# Swapping side chains in a minibinder against a Caerostris protein

The target is a thyroglobulin type-1 domain-containing protein from Caerostris.

Target sequence: MKVWRIWGCCWLPIKNMLSSYVWYFIEILCDNNSKKKMWATTIILAAAFVGVFSTRNILDETTCQTHQRNTGGANAPLHWDIRCDTDGKYLPKQCTVETPHWCACYNKEERVTQPSRSTKECGCFLARHEATNRQASQCDVPVCERSGEYRKKQCCERTRQCRCVHPITGETVQQATANMNLQCA

Starting binder: QFFLPFSSPDDRQQILAILIQILRRKIQSRNRRDDDEDDQYYYIIQILQRAMQSPNPQQQMRYLEQILDFLDDDDDDNDQIRAILRAFLRR

Modelled complex:
């Protein structure tokens, strides 16, 4: 690192990263006292290692991990219990700690639904969002309940067929028939 | 539509209280049936109430920015709320 060769005052880069501790020792270096320079050089090298390590950790965080770190602070109006998977991507359902619980659905990268007290599941909301983004036909866009569950009866207007699906997974539990009045249990 | 310079903490508190009153009127004007839009307004009211309890103007601004980001929908019913929030954030 060439910071120590610039004019003898390395205050700009290190001051911005370690303002309270490293700033004081950078000023000592600029004082031109030879005995203090030897001791300050050792401390500045140690502080540079800590600064590089801390900066590298922040730069390696995913969007979800940064969000998770920031939601625990006193600066948040509500405390979201943000959870990330092992790859640092959002888990599908994110909720507040406070009562009433506000929940929102996330795809791997971003929020897909607005916070709502009625949201219990995210499967249908995420599938609907994905189908809409790929401009799927009406028959491939699932109909969701307010809770985020699949509506048990899913109908295709083009074929005039309806099927019954599982409310959580959206998997077909009764195959499509040409009965638009199909009743699902 | 009133644009006022917000030069004192009491002015900020009064604007936050006005926003809560506007939101409560929107909830009261709905039909008998509950509506997903009411959840939107209750969520915003909860954030506004916490902003009113904050002694820090910068924290109040961050809370109101979060409300404005939440209202990124182009729903015409929220135009008045957006206008007041933008005026507050300009100081």
């Amino acid at each position: 690192m060439k910071v120590w060769r610039i004019w003898g005052c390395c205050w700009l880069p290190i001051k911005n990263m370690l303002s309270s501790y490293v700033w004081y020792f950078i000023e000592i270096l600029c004082d031109n006292n030879s005995k203090k320079k030897m001791w300050a050089t050792t401390i500045i090298l140690a502080a540079a290692f800590v600064g590089v390590f801390s900066t590298r950790n922040i730069l390696d965080e995913t969007t979800c991990q940064t969000h998770q770190r920031n939601t625990g602070g006193a600066n948040a109006p509500l405390h979201w219990d943000i959870r990330c998977d092992t790859d640092g991507k959002y888990l599908p359902k994110q909720c507040t700690v406070e009562t009433p619980h506000w929940c929102a659905c996330y795809n791997k990268e971003e929020r897909v639904t607005q916070p709502s007290r009625s949201t219990k599941e995210c499967g249908c909301f995420l599938a609907r969002h994905e189908a809409t983004n790929r401009q799927a036909s009406q028959c491939d866009v699932p109909v969701c309940e307010r809770s985020g569950e699949y509506r048990k009866k899913q109908c295709c207007e083009r074929t005039r067929q309806c099927r019954c699906v599982h409310p959580i997974t959206g998997e077909t539990v009764q195959q499509a028939t040409a009965n638009m009045n199909l009743q699902c249990a | 539509q009133f644009f006022l310079p917000f030069s004192s903490p009491d002015d900020r508190q009064q604007i936050l209280a006005i926003l809560i009153q506007i939101l409560r009127r929107k909830i009261q004007s709905r039909n008998r049936r509950d509506d997903d839009e009411d959840d939107q307004y209750y969520y915003i009211i909860q954030i506004l109430q916490r902003a009113m309890q904050s002694p820090n103007p910068q924290q109040q601004m961050r809370y109101l920015e979060q409300i404005l980001d939440f209202l990124d929908d182009d729903d015409d019913d929220n135009d008045q709320i957006r206008a007041i929030l933008r005026a507050f954030l300009r100081r």

The structures and binding effects described here are computed estimates that only experiments could confirm.

## Y43W and Q59R

Would Y43W and Q59R together change how tightly the binder is predicted to hold the target?

Prediction: Yes, it binds more weakly.

In the starting design, Y43 on the binder's second helix nestles among the target's L78, W80, W102 and P115. On the third helix, Q59 hydrogen-bonds to the backbone of target A74. The variant has no reliable bound structure. Tryptophan may crowd the hydrophobic cluster, or arginine may suit the backbone contact poorly, but the two effects cannot be separated.

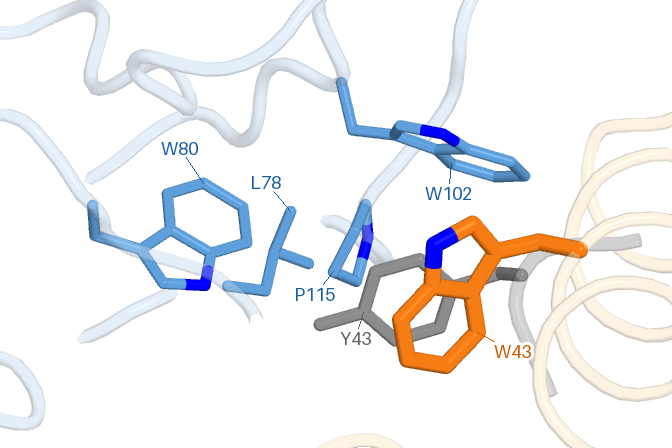
Y43W beside target L78, W80, W102 and P115, with the old side chain in gray, the new one in orange and target residues in blue. The close-ups each come from a single predicted structure, whose polar contacts are dashed; a bond that most other predictions lack is treated as absent in the text.

## Y43F and R62T

Is Y43F with R62T a predicted gain in affinity?

Prediction: No, the pair reduces affinity.

Phenylalanine keeps the ring of binder Y43 but drops its hydroxyl. Threonine is much shorter than binder R62, which hydrogen-bonds to target N75 from the third helix. Both swaps alter polar groups at the interface, but the variant's placement is too uncertain to show which matters.

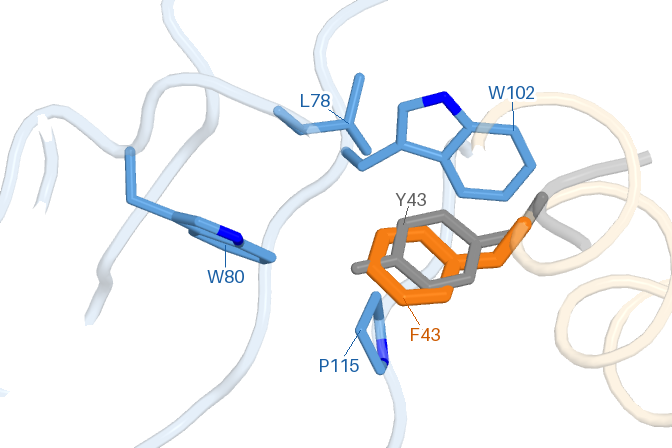
Y43F with target L78, W80, W102 and P115.

## Y43R

Is the Y43R variant expected to bind worse than the running best, still the starting design?

Prediction: Yes, worse.

This time binder position 43 changes alone, and no convincing complex emerges. The likely reason is that a flexible, charged arginine cannot replace a flat ring among the target's leucine, proline and two tryptophans. Burying a charge is costly without a partner to balance it.

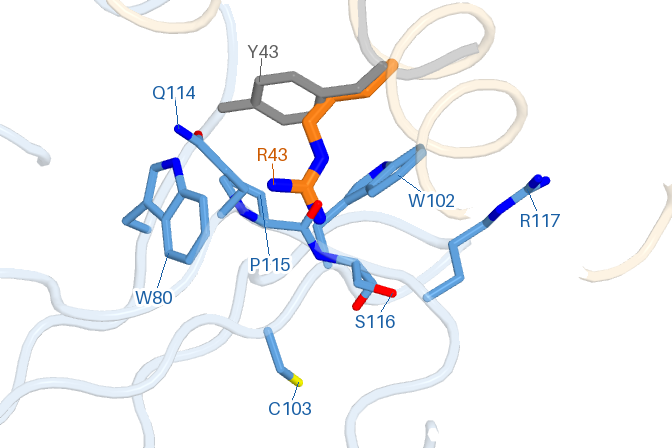
Y43R laid onto the earlier design's pose, with target W80, W102, Q114, P115 and neighbors.

## I47P and D72E

How do I47P and D72E change predicted affinity for the target?

Prediction: They probably lower it.

Binder I47, a turn along the helix from Y43, rests against the target's P77 and L78. Binder D72 lies in a loop and has no lasting contact with the target. The variant cannot be placed with confidence. Proline is the likelier culprit, since it disrupts helical hydrogen bonding, though neither swap is tested alone.

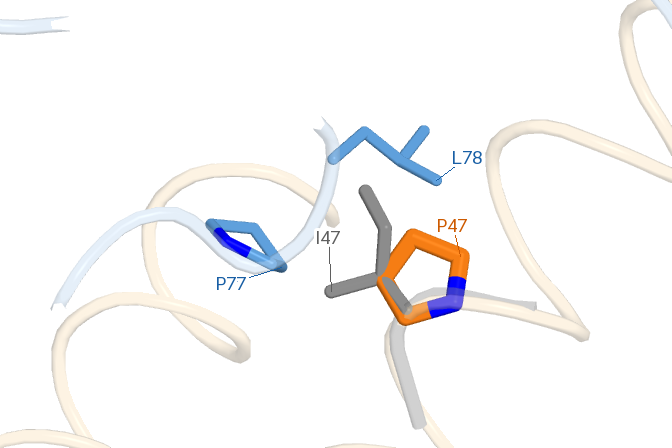
I47P laid onto the earlier design's pose, next to target P77 and L78.

## D36E

Should we expect D36E to leave binding intact, or change it?

Prediction: Leave it essentially intact.

D36, on the binder's second helix, lies against target R146 and forms a salt bridge with it. Glutamate keeps the charge but is one carbon longer, and it makes no stable contact. Meanwhile, binder R50 picks up a contact with target L78. Either this salt bridge contributes little or the new contact offsets its loss. The starting design remains the running best.

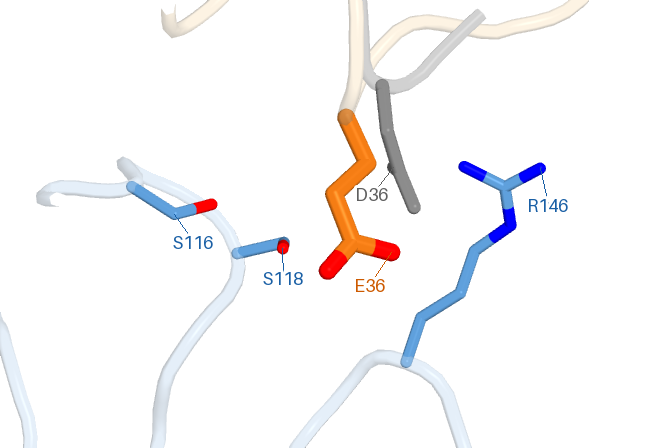
D36E with target S116, S118 and R146.

## Y43F and Q46R

What is the predicted consequence of Y43F and Q46R for target engagement?

Prediction: Probably weaker engagement.

Binder Q46, on the second helix, leans on target L78 and hydrogen-bonds to W102. Arginine brings extra length and charge to that spot, while phenylalanine removes the neighboring tyrosine's hydroxyl. No trustworthy pose results. Both variants containing Y43F are predicted to bind worse, which casts suspicion on it, but each includes a second swap.

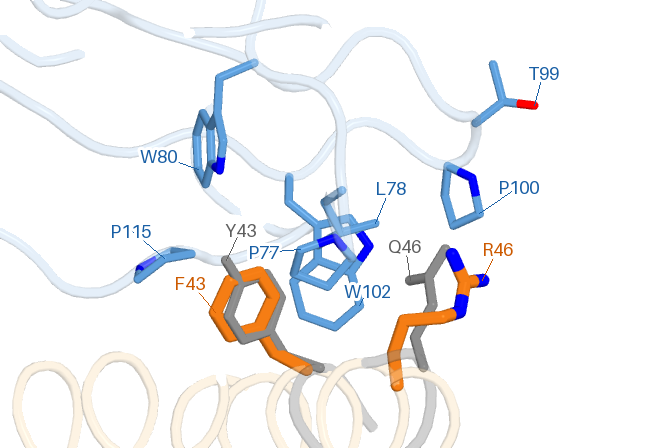
Y43F and Q46R with target L78, W80, W102, P115 and nearby residues.

## Y63E

Would Y63E alter the predicted strength of binding relative to the running best?

Prediction: Yes, binding weakens.

Y63, on the binder's third helix, lies along the target loop formed by N75, A76 and P77. With glutamate there, the bound arrangement becomes uncertain. Those three residues offer no positive charge, so a carboxylate may give up water and get little in return.

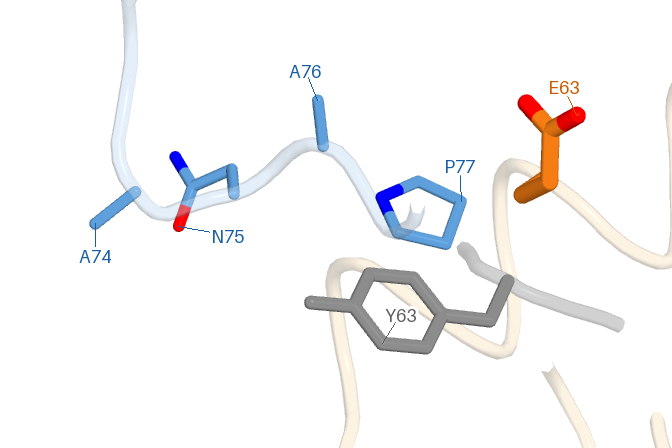
Y63E laid onto the earlier design's pose, beside target A74, N75, A76 and P77.

## I47L

Is I47L predicted to be a gain-of-affinity swap?

Prediction: No, it reduces affinity.

Leucine matches isoleucine in size and is similarly hydrophobic, but it branches one carbon farther from the backbone. Even this modest change leaves the binder without a well-defined position on the target. The fit of binder I47 against target P77 and L78 appears to depend on shape as well as greasiness.

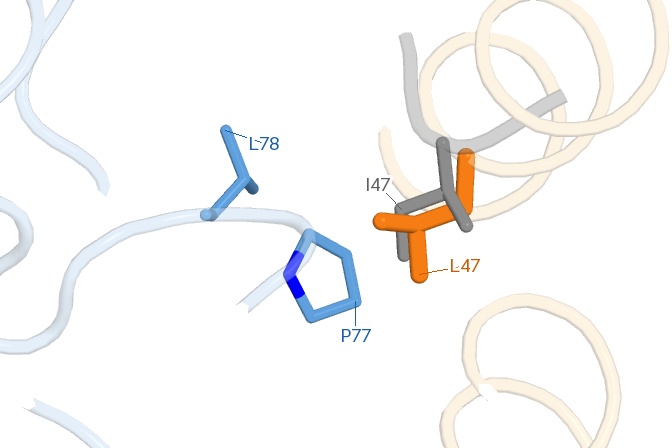
I47L next to target P77 and L78.

## Y63M and F70L

Is the variant with Y63M and F70L expected to bind worse than the running best?

Prediction: Yes, worse.

Two aromatic rings on the binder's third helix give way to nonaromatic, hydrophobic side chains. Y63 covers target N75 through P77, and F70 sits against target Q114 and P115. Without a dependable structure for the variant, the contacts cannot explain the result or assign it to either swap. The starting design is still the running best.

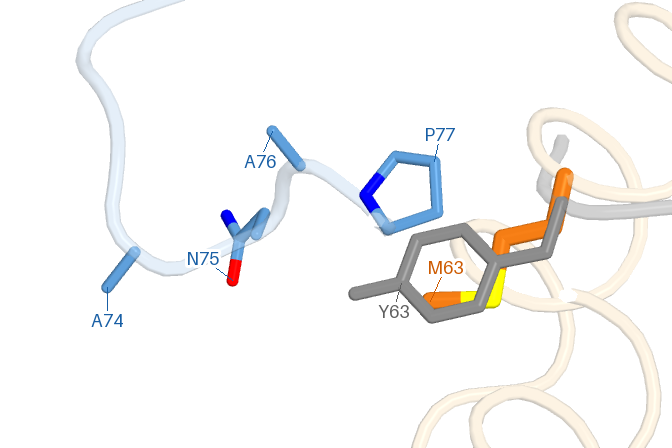
Y63M with target A74, N75, A76 and P77.

## D38E and Q66Y

How do D38E and Q66Y change predicted affinity?

Prediction: They probably raise it.

Binder position 38, on the second helix, has no persistent target contact before or after. Position 66, on the third, touches target P77 as either glutamine or tyrosine. Elsewhere, binder R50 gains a contact with target L78, while binder D36 loses its contact and salt bridge with target R146.

Aromatic rings often stack well on proline, making Q66Y a plausible contributor, but neither swap is isolated. Both carry forward into the new running best.

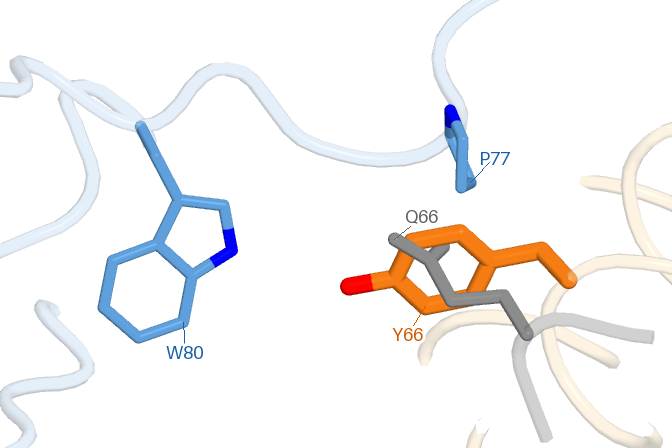
Q66Y with target P77 and W80.

## Y66I

Should we expect Y66I to preserve binding, or change it?

Prediction: Preserve it, with about the same affinity.

Isoleucine meets target P77 just as the binder's tyrosine does, although contacts between binder R50 and target L78, and between binder R62 and target N75, drop away. A ring therefore seems optional at 66, and a nonpolar surface facing the proline may be enough. The running best keeps Y66.

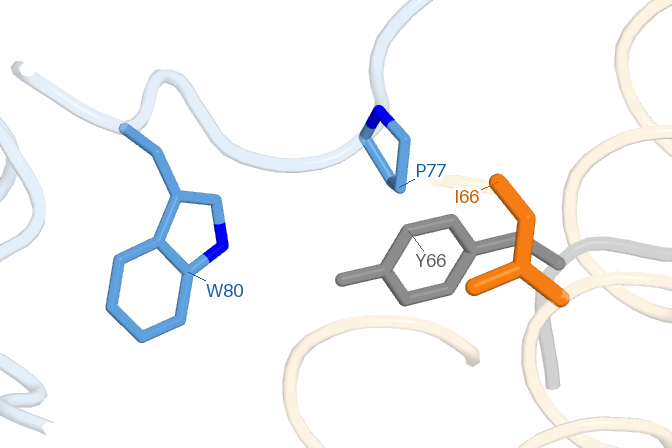
Y66I with target P77 and W80.

## I47T

What is the predicted consequence of I47T for target engagement?

Prediction: Probably far weaker engagement.

Threonine branches at the same carbon as isoleucine, but it is smaller and carries a hydroxyl. The variant finds no credible binding pose. Binder position 47 faces the nonpolar P77 and L78 of the target, so the swap likely sacrifices packing while adding a polar group with no good partner. Taken with I47L, this suggests that both shape and hydrophobicity matter here.

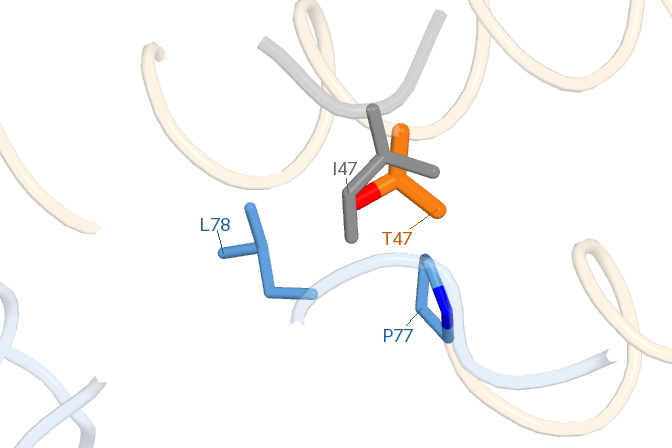
I47T next to target P77 and L78.

## F70E

Would F70E make the predicted binding any different from that of the running best?

Prediction: Yes, it binds more strongly.

Binder F70 rests on target Q114 and P115. Glutamate gives up those contacts and forms a salt bridge with target R111 instead. The charge pair seems to be worth more than the ring's packing. Unlike the glutamate tried at 63, this one has a positive partner within reach. F70E joins the running best.

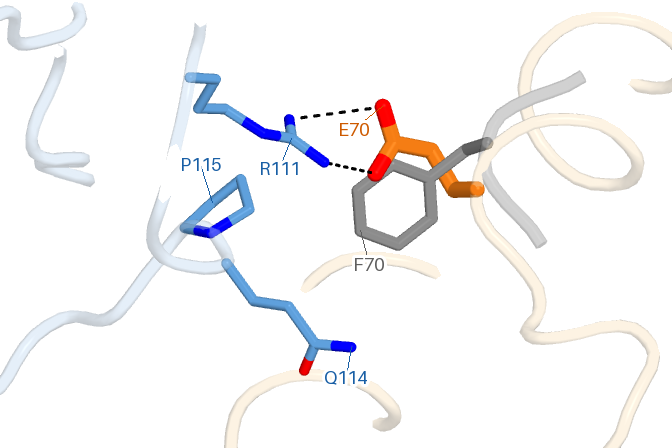
F70E with target R111, Q114 and P115.

## Y63S

Is Y63S a predicted gain-of-affinity swap?

Prediction: Yes, affinity improves.

In the running best, binder Y63 touches target A76 and P77 and hydrogen-bonds to the A76 backbone. Serine retains only the P77 contact, but its neighbors rearrange. Binder N56 gains a hydrogen bond to target N75. Binder Q59 settles against N75 and shifts its hydrogen bond from the backbone of A74 to that of A76. There are losses too: binder I47 leaves target P77, and binder D39 drops its hydrogen bond to the backbone of target R117.

A small, neutral side chain may let the target loop nestle closer to N56 and Q59. Glutamate and methionine are both longer, though they were tried on the starting design, and methionine alongside F70L. Y63S carries forward.

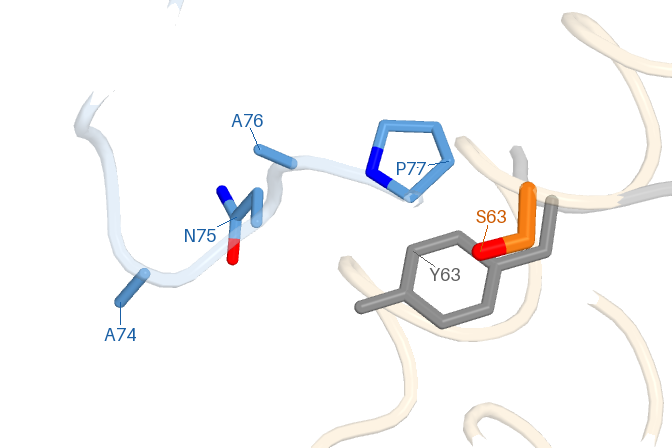
Y63S with target A74, N75, A76 and P77.

## R62S

Is the R62S variant expected to bind worse than the running best?

Prediction: No, they are comparable.

By this stage, binder R62 lies against target P77. Serine touches target N75 instead, exchanging one contact on the loop for another. Arginine's length and charge appear dispensable in this setting. With no clear gain, the running best keeps R62.

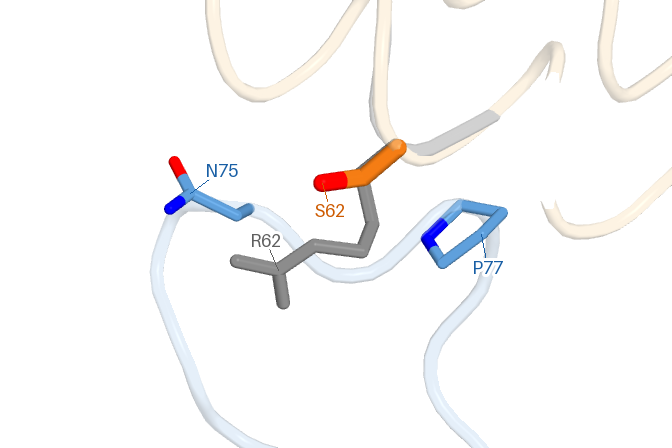
R62S with target N75 and P77.

## The best design overall

The best design carries D38E, Y63S, Q66Y and F70E. It is predicted to bind far better than the starting design, with a confidently modelled interface.

Final binder: QFFLPFSSPDDRQQILAILIQILRRKIQSRNRRDDDEEDQYYYIIQILQRAMQSPNPQQQMRSLEYILDELDDDDDDNDQIRAILRAFLRR

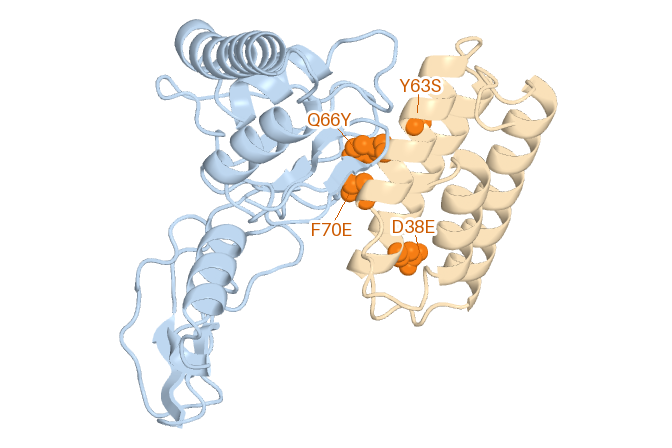
The final complex, with the target in pale blue, the binder in pale orange and the side chains that differ from the start as orange spheres.

## What this target wants from a binder

The predictions favor a closely fitted hydrophobic core on the binder's second helix. Keep Y43, which sits among target L78, W80, W102 and P115 and, in the final model, hydrogen-bonds to W80. Keep I47 against target L78, and Q46 with its hydrogen bond to target W102. Binder Y42 adds packing against target W102 and R117, though it is never varied.

Around that core, the models favor complementary charges. Binder E70 pairs with target R111, the clearest case because it is tested alone. In the final model, binder D35, D36 and D39 gather at target R146, D39 also pairs with R117, and binder R50 pairs with target E98. Of these, only D36 is varied, and its bridge appears expendable.

Along the target's N75 to P77 loop, the predictions favor a small, neutral serine at binder position 63, hydrogen bonds from N56 and Q59, and tyrosine or isoleucine at 66. Position 62 accepts arginine or serine.

The predictions argue against replacing Y43, especially with a charged residue, against reshaping I47 or making it polar, and against an acid at 63, where the target offers no countercharge.